# Stepwise editing of a nanobody against a rhodanese-like protein

The target was a rhodanese-like domain-containing protein from a Chloroflexota bacterium.

Target sequence: MIQEVDLQRAKELIGEGIPIVDVREQRDYDSAHVPGAVHIPLNDILMDTSILPEGDILFVCNVGVTSRVASEMALAAGRANVYNMSDGTKGWVAEGNPVDSA

Starting nanobody, numbered sequentially: QVQLQESGGGLVQAGSSLRLACAATGSSFIITHAGWYRQAPGKQRGMVAIIADDGGTEYADSVKGRFTISRDNAKNTVYLQMNSLKPEDTATYYCHAVTRRYIGDGFIIRLYWGQGTQVTVSS

The two are predicted to dock like this:
């Protein structure tokens, strides 16, 4: 199932070690991303879901729309649990949370 | 099974408008997400606009304010209104859709791509 998660729940999942996949374009990822997120652009996922990390995944984009597409693709590929950060990187930044840059 | 058919592409002068349409046909499906991607020669295919079933949208920065995505669920059609076209918008535009089809107490998710429609903007 796809679980839409707010920032508080996303932080809990991150603290538990969930892989974070940022599905934005390279420029956005390089500029600022959630610490620990790996970059896998949505277009690459649409072409080949086997490039995703194993297990449960927390997907992130700017506002939660693009990453929900990625979440649906991962579910269709047989993942048991997928999470979408509904507030996105923009919400993460707006709350004052830390970011990394490439 | 679902088929996507794009229409509305063409050759236009800079500053013109075009409206792309992507009609989805098939049985027993709901479009959860749909969008438009584009690819110019020598470049990667990139997102242009995405629309979700709740009406949420996302746009590439290069098209914000000029392009508008919309959907007509009764016709299973997704539109891209492209205003103030620039030569840089020249590309093959691909429709994509994510569908959900219910089977018993579960569902299947499928991704579909259209064959693409050419948009050429001359200066």
């Amino acid at each position: 199932m796809i679980q839409e998660v707010d920032l508080q729940r996303a932080k809990e999942l991150i603290g538990e070690g969930i892989p974070i996949v940022d599905v934005r374009e390279q420029r956005d990822y390089d500029s600022a991303h959630v610490p620990g997120a790996v970059h896998i652009p949505l277009n690459d996922i649409l072409m080949d879901t086997s490039i995703l990390p194993e297990g449960d995944i927390l997907f992130v984009c700017n506002v939660g729309v693009t990453s929900r597409v990625a979440s649906e693709m991962a579910l269709a590929a047989g993942r048991a649990n997928v999470y979408n950060m509904s507030d996105g990187t923009k919400g993460w930044v707006a709350e004052g949370n830390p970011v990394d840059s490439a | 099974q679902v088929q996507l058919q794009e229409s509305g592409g063409g050759l236009v002068q800079a500053g013109s408008s075009l409206r792309l349409a992507c009609a989805a046909t098939g049985s027993s499906f709901i479009i959860t997400h749909a969008g438009w991607y584009r690819q110019a020669p020598g470049k990667q295919r990139g997102m242009v606009a995405i629309i979700a079933d709740d009406g949420g949208t996302e746009y590439a920065d290069s098209v914000k304010g000029r392009f508008t995505i919309s959907r007509d669920n009764a016709k299973n059609t997704v539109y891209l209104q492209m205003n103030s076209l620039k030569p840089e918008d020249t590309a093959t535009y691909y429709c994509h859709a994510v569908t959900r089809r219910y089977i018993g107490d579960g569902f299947i998710i499928r991704l579909y791509w259209g064959q693409g429609t050419q948009v050429t903007v001359s200066s």

All structures and binding outcomes described here were predicted computationally, and none was measured.

## Step 1

The nanobody received V98L and R100N in CDR3, where V98 had packed against target E72 and R100 had formed a salt bridge with it. The pair was predicted to diminish binding and was discarded. No reliable pose emerged, but neutral asparagine cannot pair charges with glutamate, a plausible cost.

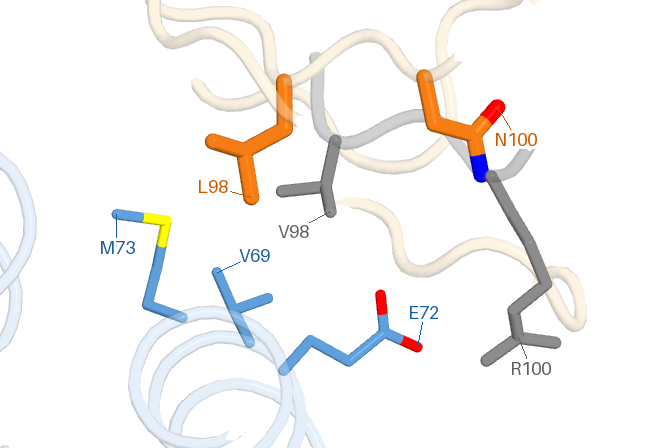
V98L and R100N near target V69, E72 and M73, with old side chains gray, new ones orange and target residues blue. Only one of the repeated predictions is pictured each time, with dashes for its possible hydrogen bonds; the description keeps to bonds found in a majority of the models.

## Step 2

D54I replaced the CDR2 partner of target R68 in a salt bridge, and L111M altered a CDR3 contact with target L46 and M73. Predicted affinity was lower than for the starting design. The binding mode was uncertain, though removing the charge opposite R68 may have contributed.

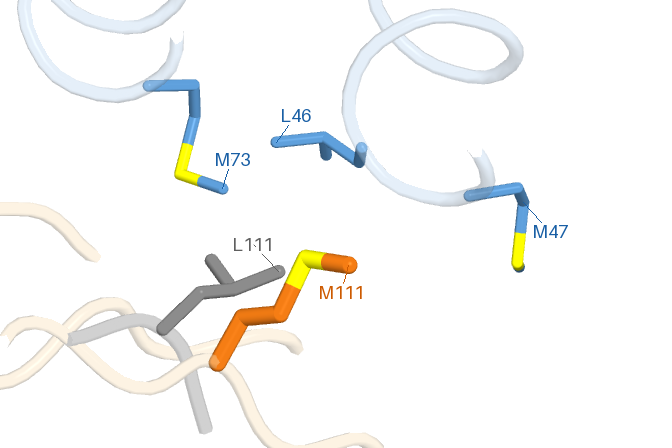
L111M beside target L46, M47 and M73.

## Step 3

D53E and G56W enlarged two CDR2 residues: D53 had no stable target contact, and G56 only grazed target V65. The modelled interface deteriorated. The variant could not be placed reliably; tryptophan may have been too bulky for a glycine site.

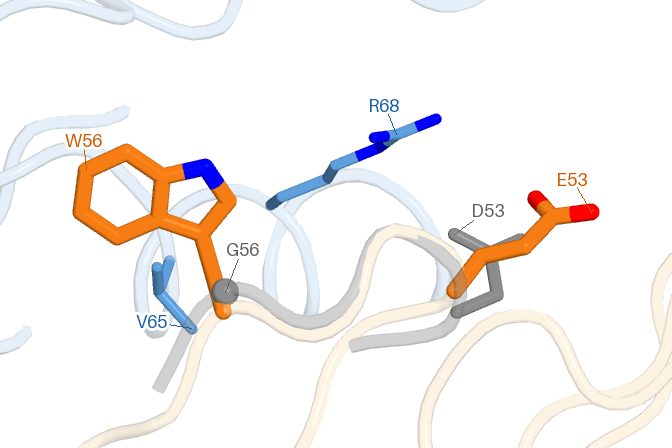
G56W and D53E with target V65 and R68.

## Step 4

T32A and H33F in CDR1 were combined with D54H. T32 had hydrogen-bonded to target E72, H33 had hydrogen-bonded to target R68 and E72 while packing on R68 and V69, and D54 had paired with R68. The set was predicted to be deleterious. Its pose was unresolved, but losing several polar interactions at once was a possible cause.

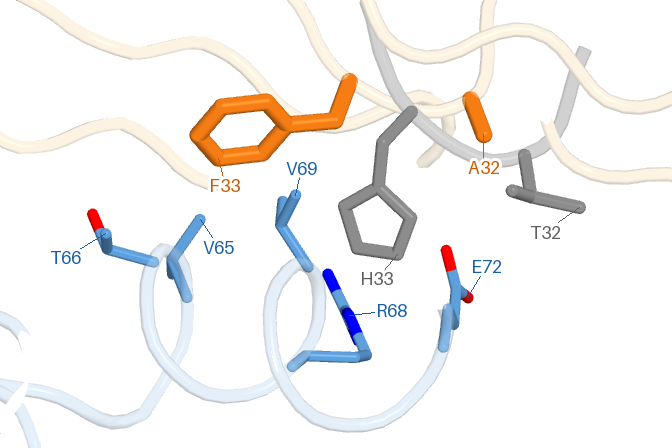
H33F and T32A near target R68, V69 and E72.

## Step 5

I50L and L111I swapped isomers at a CDR2 residue resting on target T66 and a CDR3 residue touching target L46 and M73. Predicted affinity fell. No dependable structure explained this, although with hydrophobicity nearly unchanged, side-chain shape may have mattered.

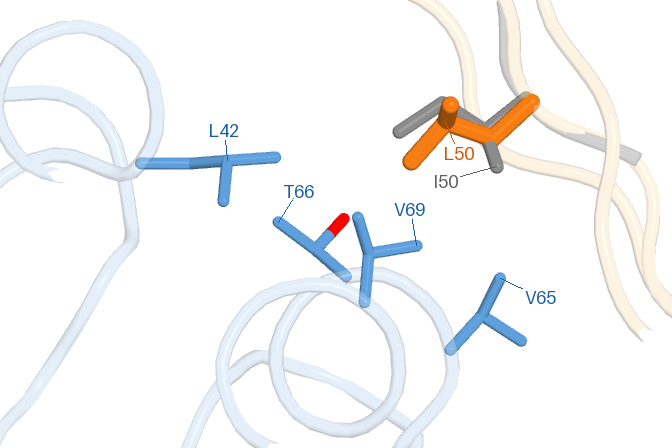
I50L among target L42, V65, T66 and V69.

## Step 6

D54P, H96N and I109V altered, respectively, the salt bridge to target R68, a CDR3 contact with target L46, and CDR3 packing on target E72 and A76. The combination was predicted to be neutral, and the starting design was retained. The pose was uncertain. Either the salt bridge was dispensable here or another change offset its loss.

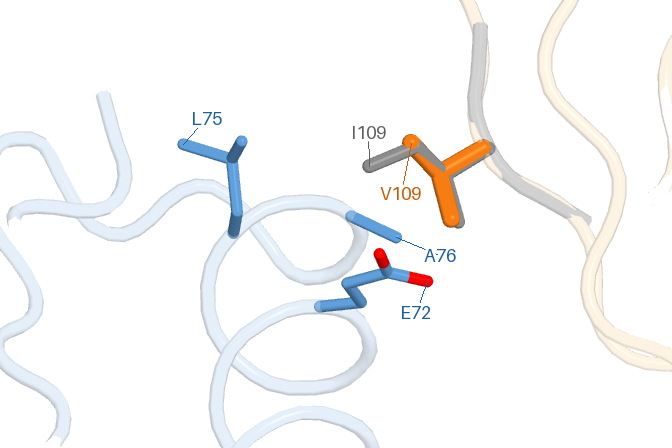
I109V, laid onto the earlier design's pose, with target E72, L75 and A76.

## Step 7

G56V, V98R and F107I changed residues that had brushed target V65, packed on target E72 and contacted target L75, respectively. Together they were predicted to diminish binding. Arginine might have complemented E72, but no trustworthy pose showed such a pairing or revealed which edit was costly.

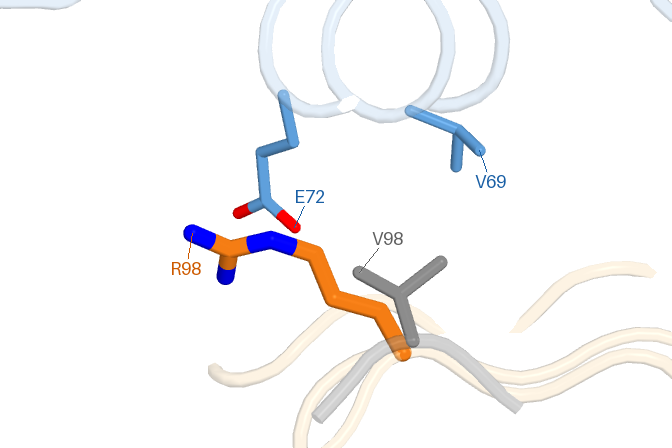
V98R, superimposed on the earlier design's pose, near target V69 and E72.

## Step 8

V98L was paired with L111V, at residues that had touched target E72 and target L46 and M73, respectively. The modelled interface improved, and this became the best design so far.

L98 reached target V69 as well as E72. V111 kept M73 but released L46, and nanobody F107 lost target L75. Leucine's longer reach toward a hydrophobic helical residue may have helped. If so, the loss in step 1 probably arose from R100N, although neither step isolated an edit.

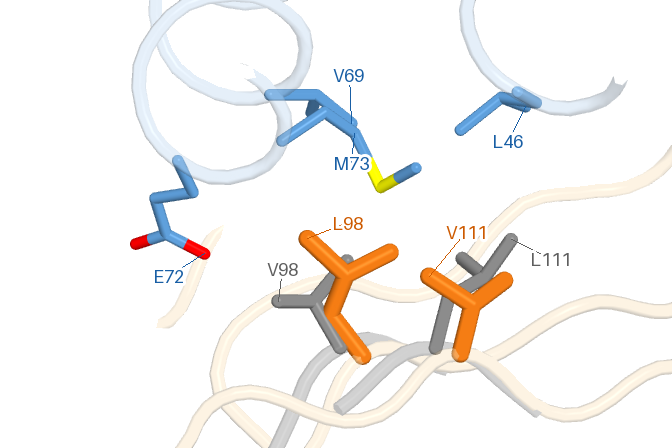
V98L and L111V with target L46, V69, E72 and M73.

## Step 9

L98S and V111Y revisited these positions, which now packed on target V69 and E72 and on target M73, respectively. Predicted affinity was lower than for the step 8 design, which was kept. The pose was not established; serine presumably offered too little nonpolar surface, and tyrosine may have fitted poorly.

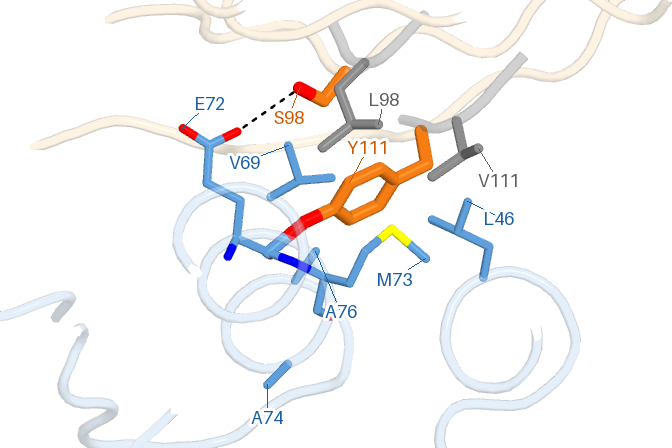
V111Y and L98S near target L46, V69, E72 and M73.

## Step 10

H33Y, I50T and D54Q changed the packing on target R68 and V69, the contact with target T66 and the R68 salt bridge, respectively. They were predicted to diminish binding sharply. No credible pose was obtained, but reduced hydrophobic bulk at position 50 and lost charge at 54 could both have contributed.

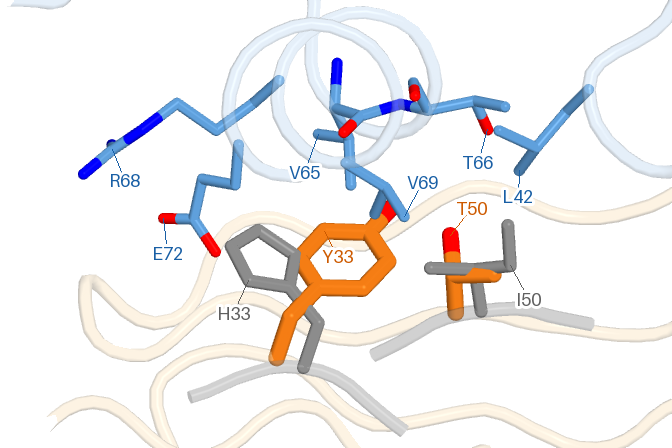
H33Y and I50T near target T66, R68 and V69.

## Step 11

H33F and I50Y replaced the histidine lying against target R68 and V69 and the isoleucine on target T66. The pair was predicted to boost binding and was carried forward.

F33 packed on target R68, V69 and E72, while Y50 spanned target L42, T66 and V69. Nanobody E58 gained a hydrogen bond to the backbone of target V65, and nanobody D61 a salt bridge with target K90. Nanobody Y37 and W113 lost target L46, and L98 lost target E72. Broader aromatic coverage around V69 probably outweighed these losses. H33F had also appeared in step 4, so its effect may have depended on accompanying edits.

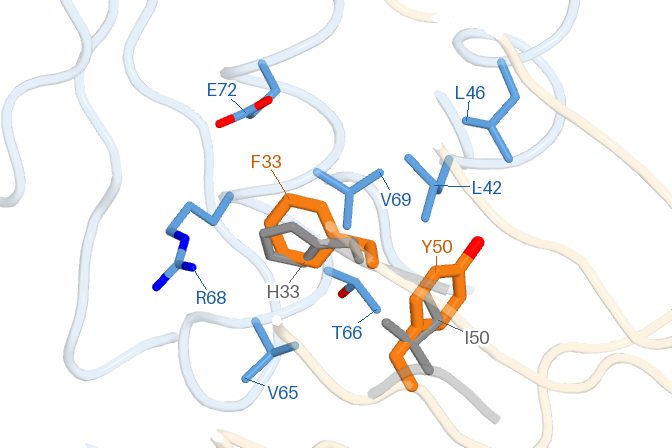
H33F and I50Y with target L42, T66, R68, V69 and E72.

## Step 12

G56S added a small side chain where glycine skimmed target V65, and I109V shortened a residue then touching target M73 and A76. Predicted affinity rose, and both edits were kept. S56 lightly touched target V65 and R68, and V109 packed on target E72 and A76. Valine may have sat better against this helix, which would also fit a compensating role in step 6.

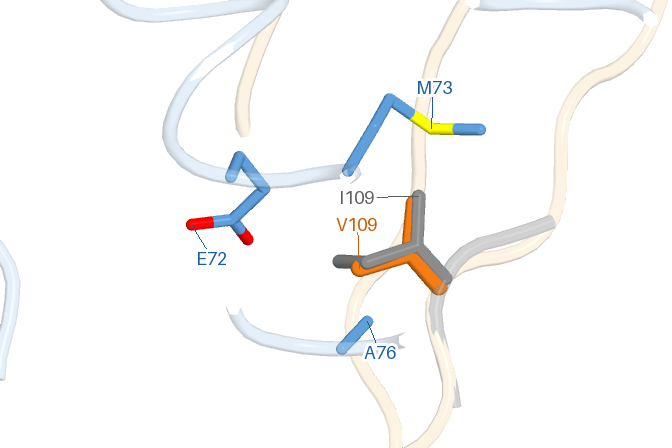
I109V against target E72, M73 and A76.

## Step 13

E58D was combined with R100Y. In CDR2, E58 had packed on target C61, V63, V65 and T66, hydrogen-bonding to the backbone of N62, V65 and T66 and to the T66 side chain. R100 had paired with target E72. The modelled interface deteriorated markedly, and the edits were dropped. The pose was unreliable, but aspartate may have been too short for that backbone network, and tyrosine could not maintain the salt bridge.

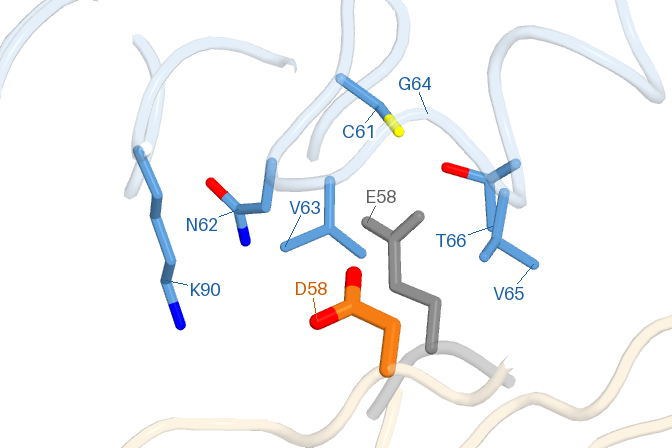
E58D beside target C61 through T66 and K90.

## Step 14

A34V, G55D and G104R changed one residue in each CDR, none with a persistent target contact. The set was predicted to be beneficial and became the best design so far. The new residues also lacked stable contacts, so the gain had no direct explanation; loop conformation or overall electrostatics may have been involved.

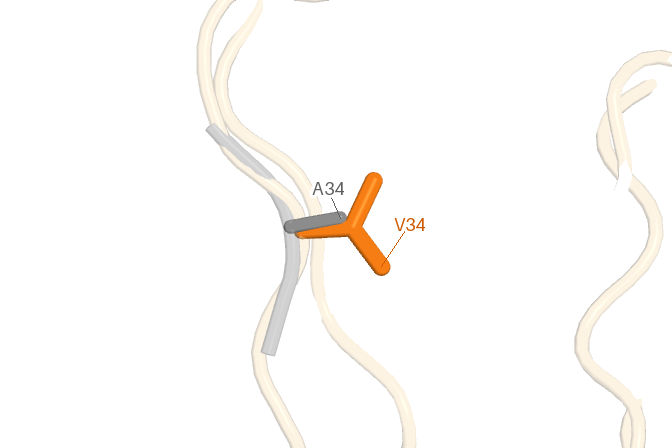
A34V, with no target residue close enough to be drawn.

## Step 15

D54Q and S56M replaced the salt-bridge partner of target R68 and the serine grazing target V65 and R68. Predicted affinity was much lower than for the step 14 design. Q54 made no lasting contact, M56 packed on V65, and nanobody M47 lost a backbone hydrogen bond to target E25. The added packing apparently did not repay the lost polar interactions, or methionine was itself too large.

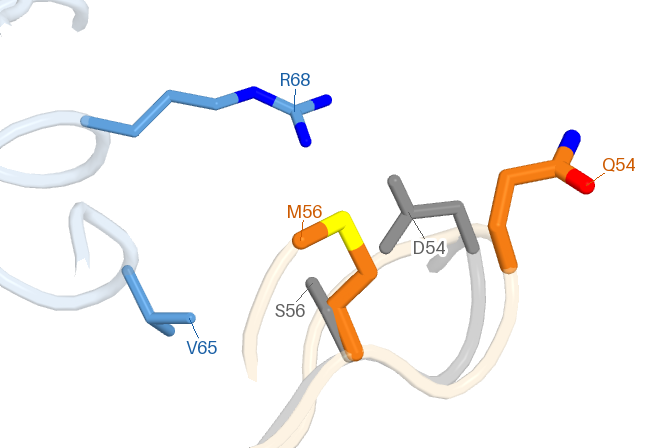
S56M and D54Q with target V65 and R68.

## Step 16

F33H and Y50I restored the starting residues where F33 touched target R68 and V69, and Y50 touched target L42, T66 and V69. The reversion was predicted to be strongly deleterious. H33 kept the same partners, I50 exchanged L42 for V65, and nanobody V109 lost target E72. This supported the aromatic pair from step 11, perhaps through its reach to L42, without separating the two edits.

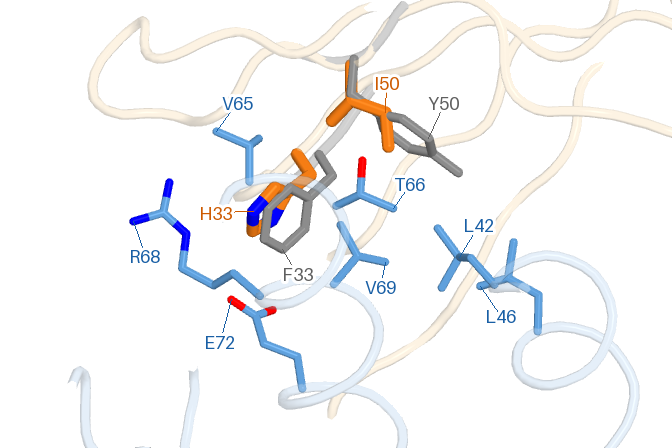
Y50I and F33H near target L42, V65, T66, R68 and V69.

## Step 17

T32H and V111Y enlarged a residue in marginal contact with target E72 and another packed on target M73. The modelled interface deteriorated substantially. H32 packed against and hydrogen-bonded to E72, and Y111 retained M73 while bonding to the target L46 backbone. However, nanobody F107 lost target A76 and V109 lost E72, suggesting that the added bulk displaced CDR3.

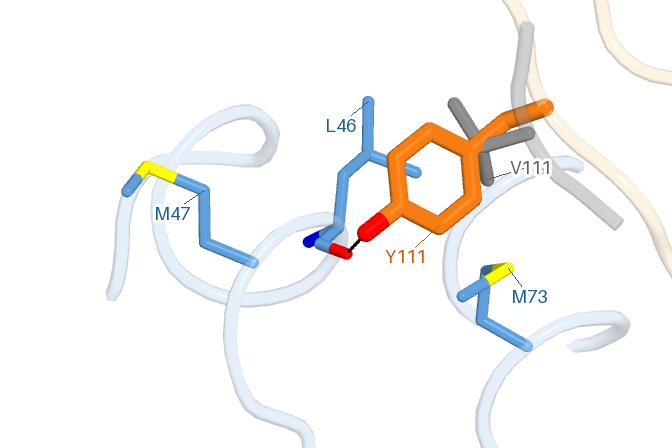
V111Y beside target L46, M47 and M73.

## Step 18

D105N altered a CDR3 residue with no consistent target contact, and F107Y added a hydroxyl to the ring lying on target L75 and A76. Predicted affinity was essentially unchanged, and neither edit was adopted. N105 remained unengaged. Y107 kept L75 and gained packing and a hydrogen bond with target E72 but lost A76, apparently an even trade.

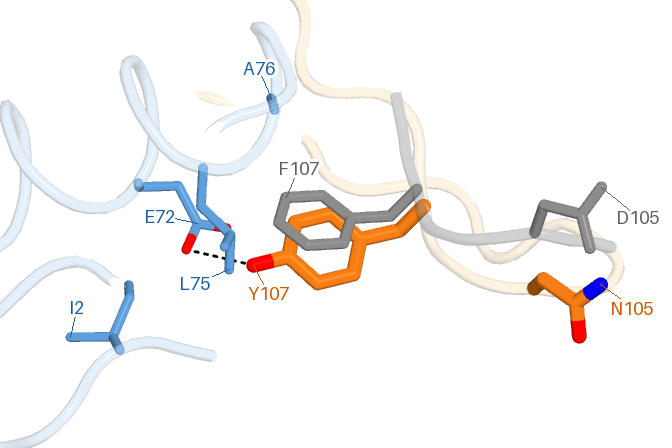
F107Y and D105N with target I2, E72, L75 and A76.

## Final design and target preferences

The best design overall came from step 14 and carried H33F, A34V, I50Y, G55D, G56S, V98L, G104R, I109V and L111V. Its interface was modelled with confidence, and its predicted affinity was far higher than at the start.

Final sequence: QVQLQESGGGLVQAGSSLRLACAATGSSFIITFVGWYRQAPGKQRGMVAYIADDDSTEYADSVKGRFTISRDNAKNTVYLQMNSLKPEDTATYYCHALTRRYIRDGFIVRVYWGQGTQVTVSS

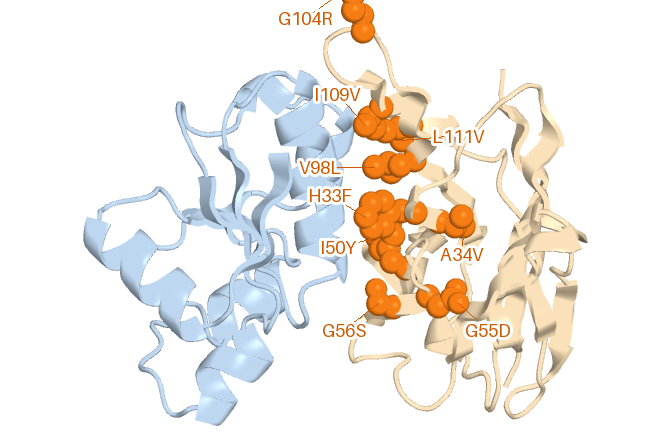
The final complex, with the target pale blue, the nanobody pale orange and side chains differing from the start as orange spheres.

The predictions favored hydrophobic coverage of the helical target surface around V69. Nanobody F33 and Y50 provided aromatic packing there, with Y50 extending to target L42. In CDR3, L98 covered target V69 and M73, compact V109 and V111 met target A76 and M73, and position 107 accepted phenylalanine or tyrosine against target L75.

Around this patch, the favored design kept nanobody D54 opposite target R68, R100 opposite target E72, and a full-length glutamate at 58 for the backbone of target V65 and T66. Framework D61 added a salt bridge to target K90.

The predictions generally disfavored removing the charges at nanobody positions 54 and 100, with step 6 the exception, as well as shortening E58, placing serine or arginine at 98, or adding bulk at 56 or 111. New hydrogen bonds did not ensure a gain when neighboring packing was lost. Because every step combined edits, these position-specific preferences remained inferences.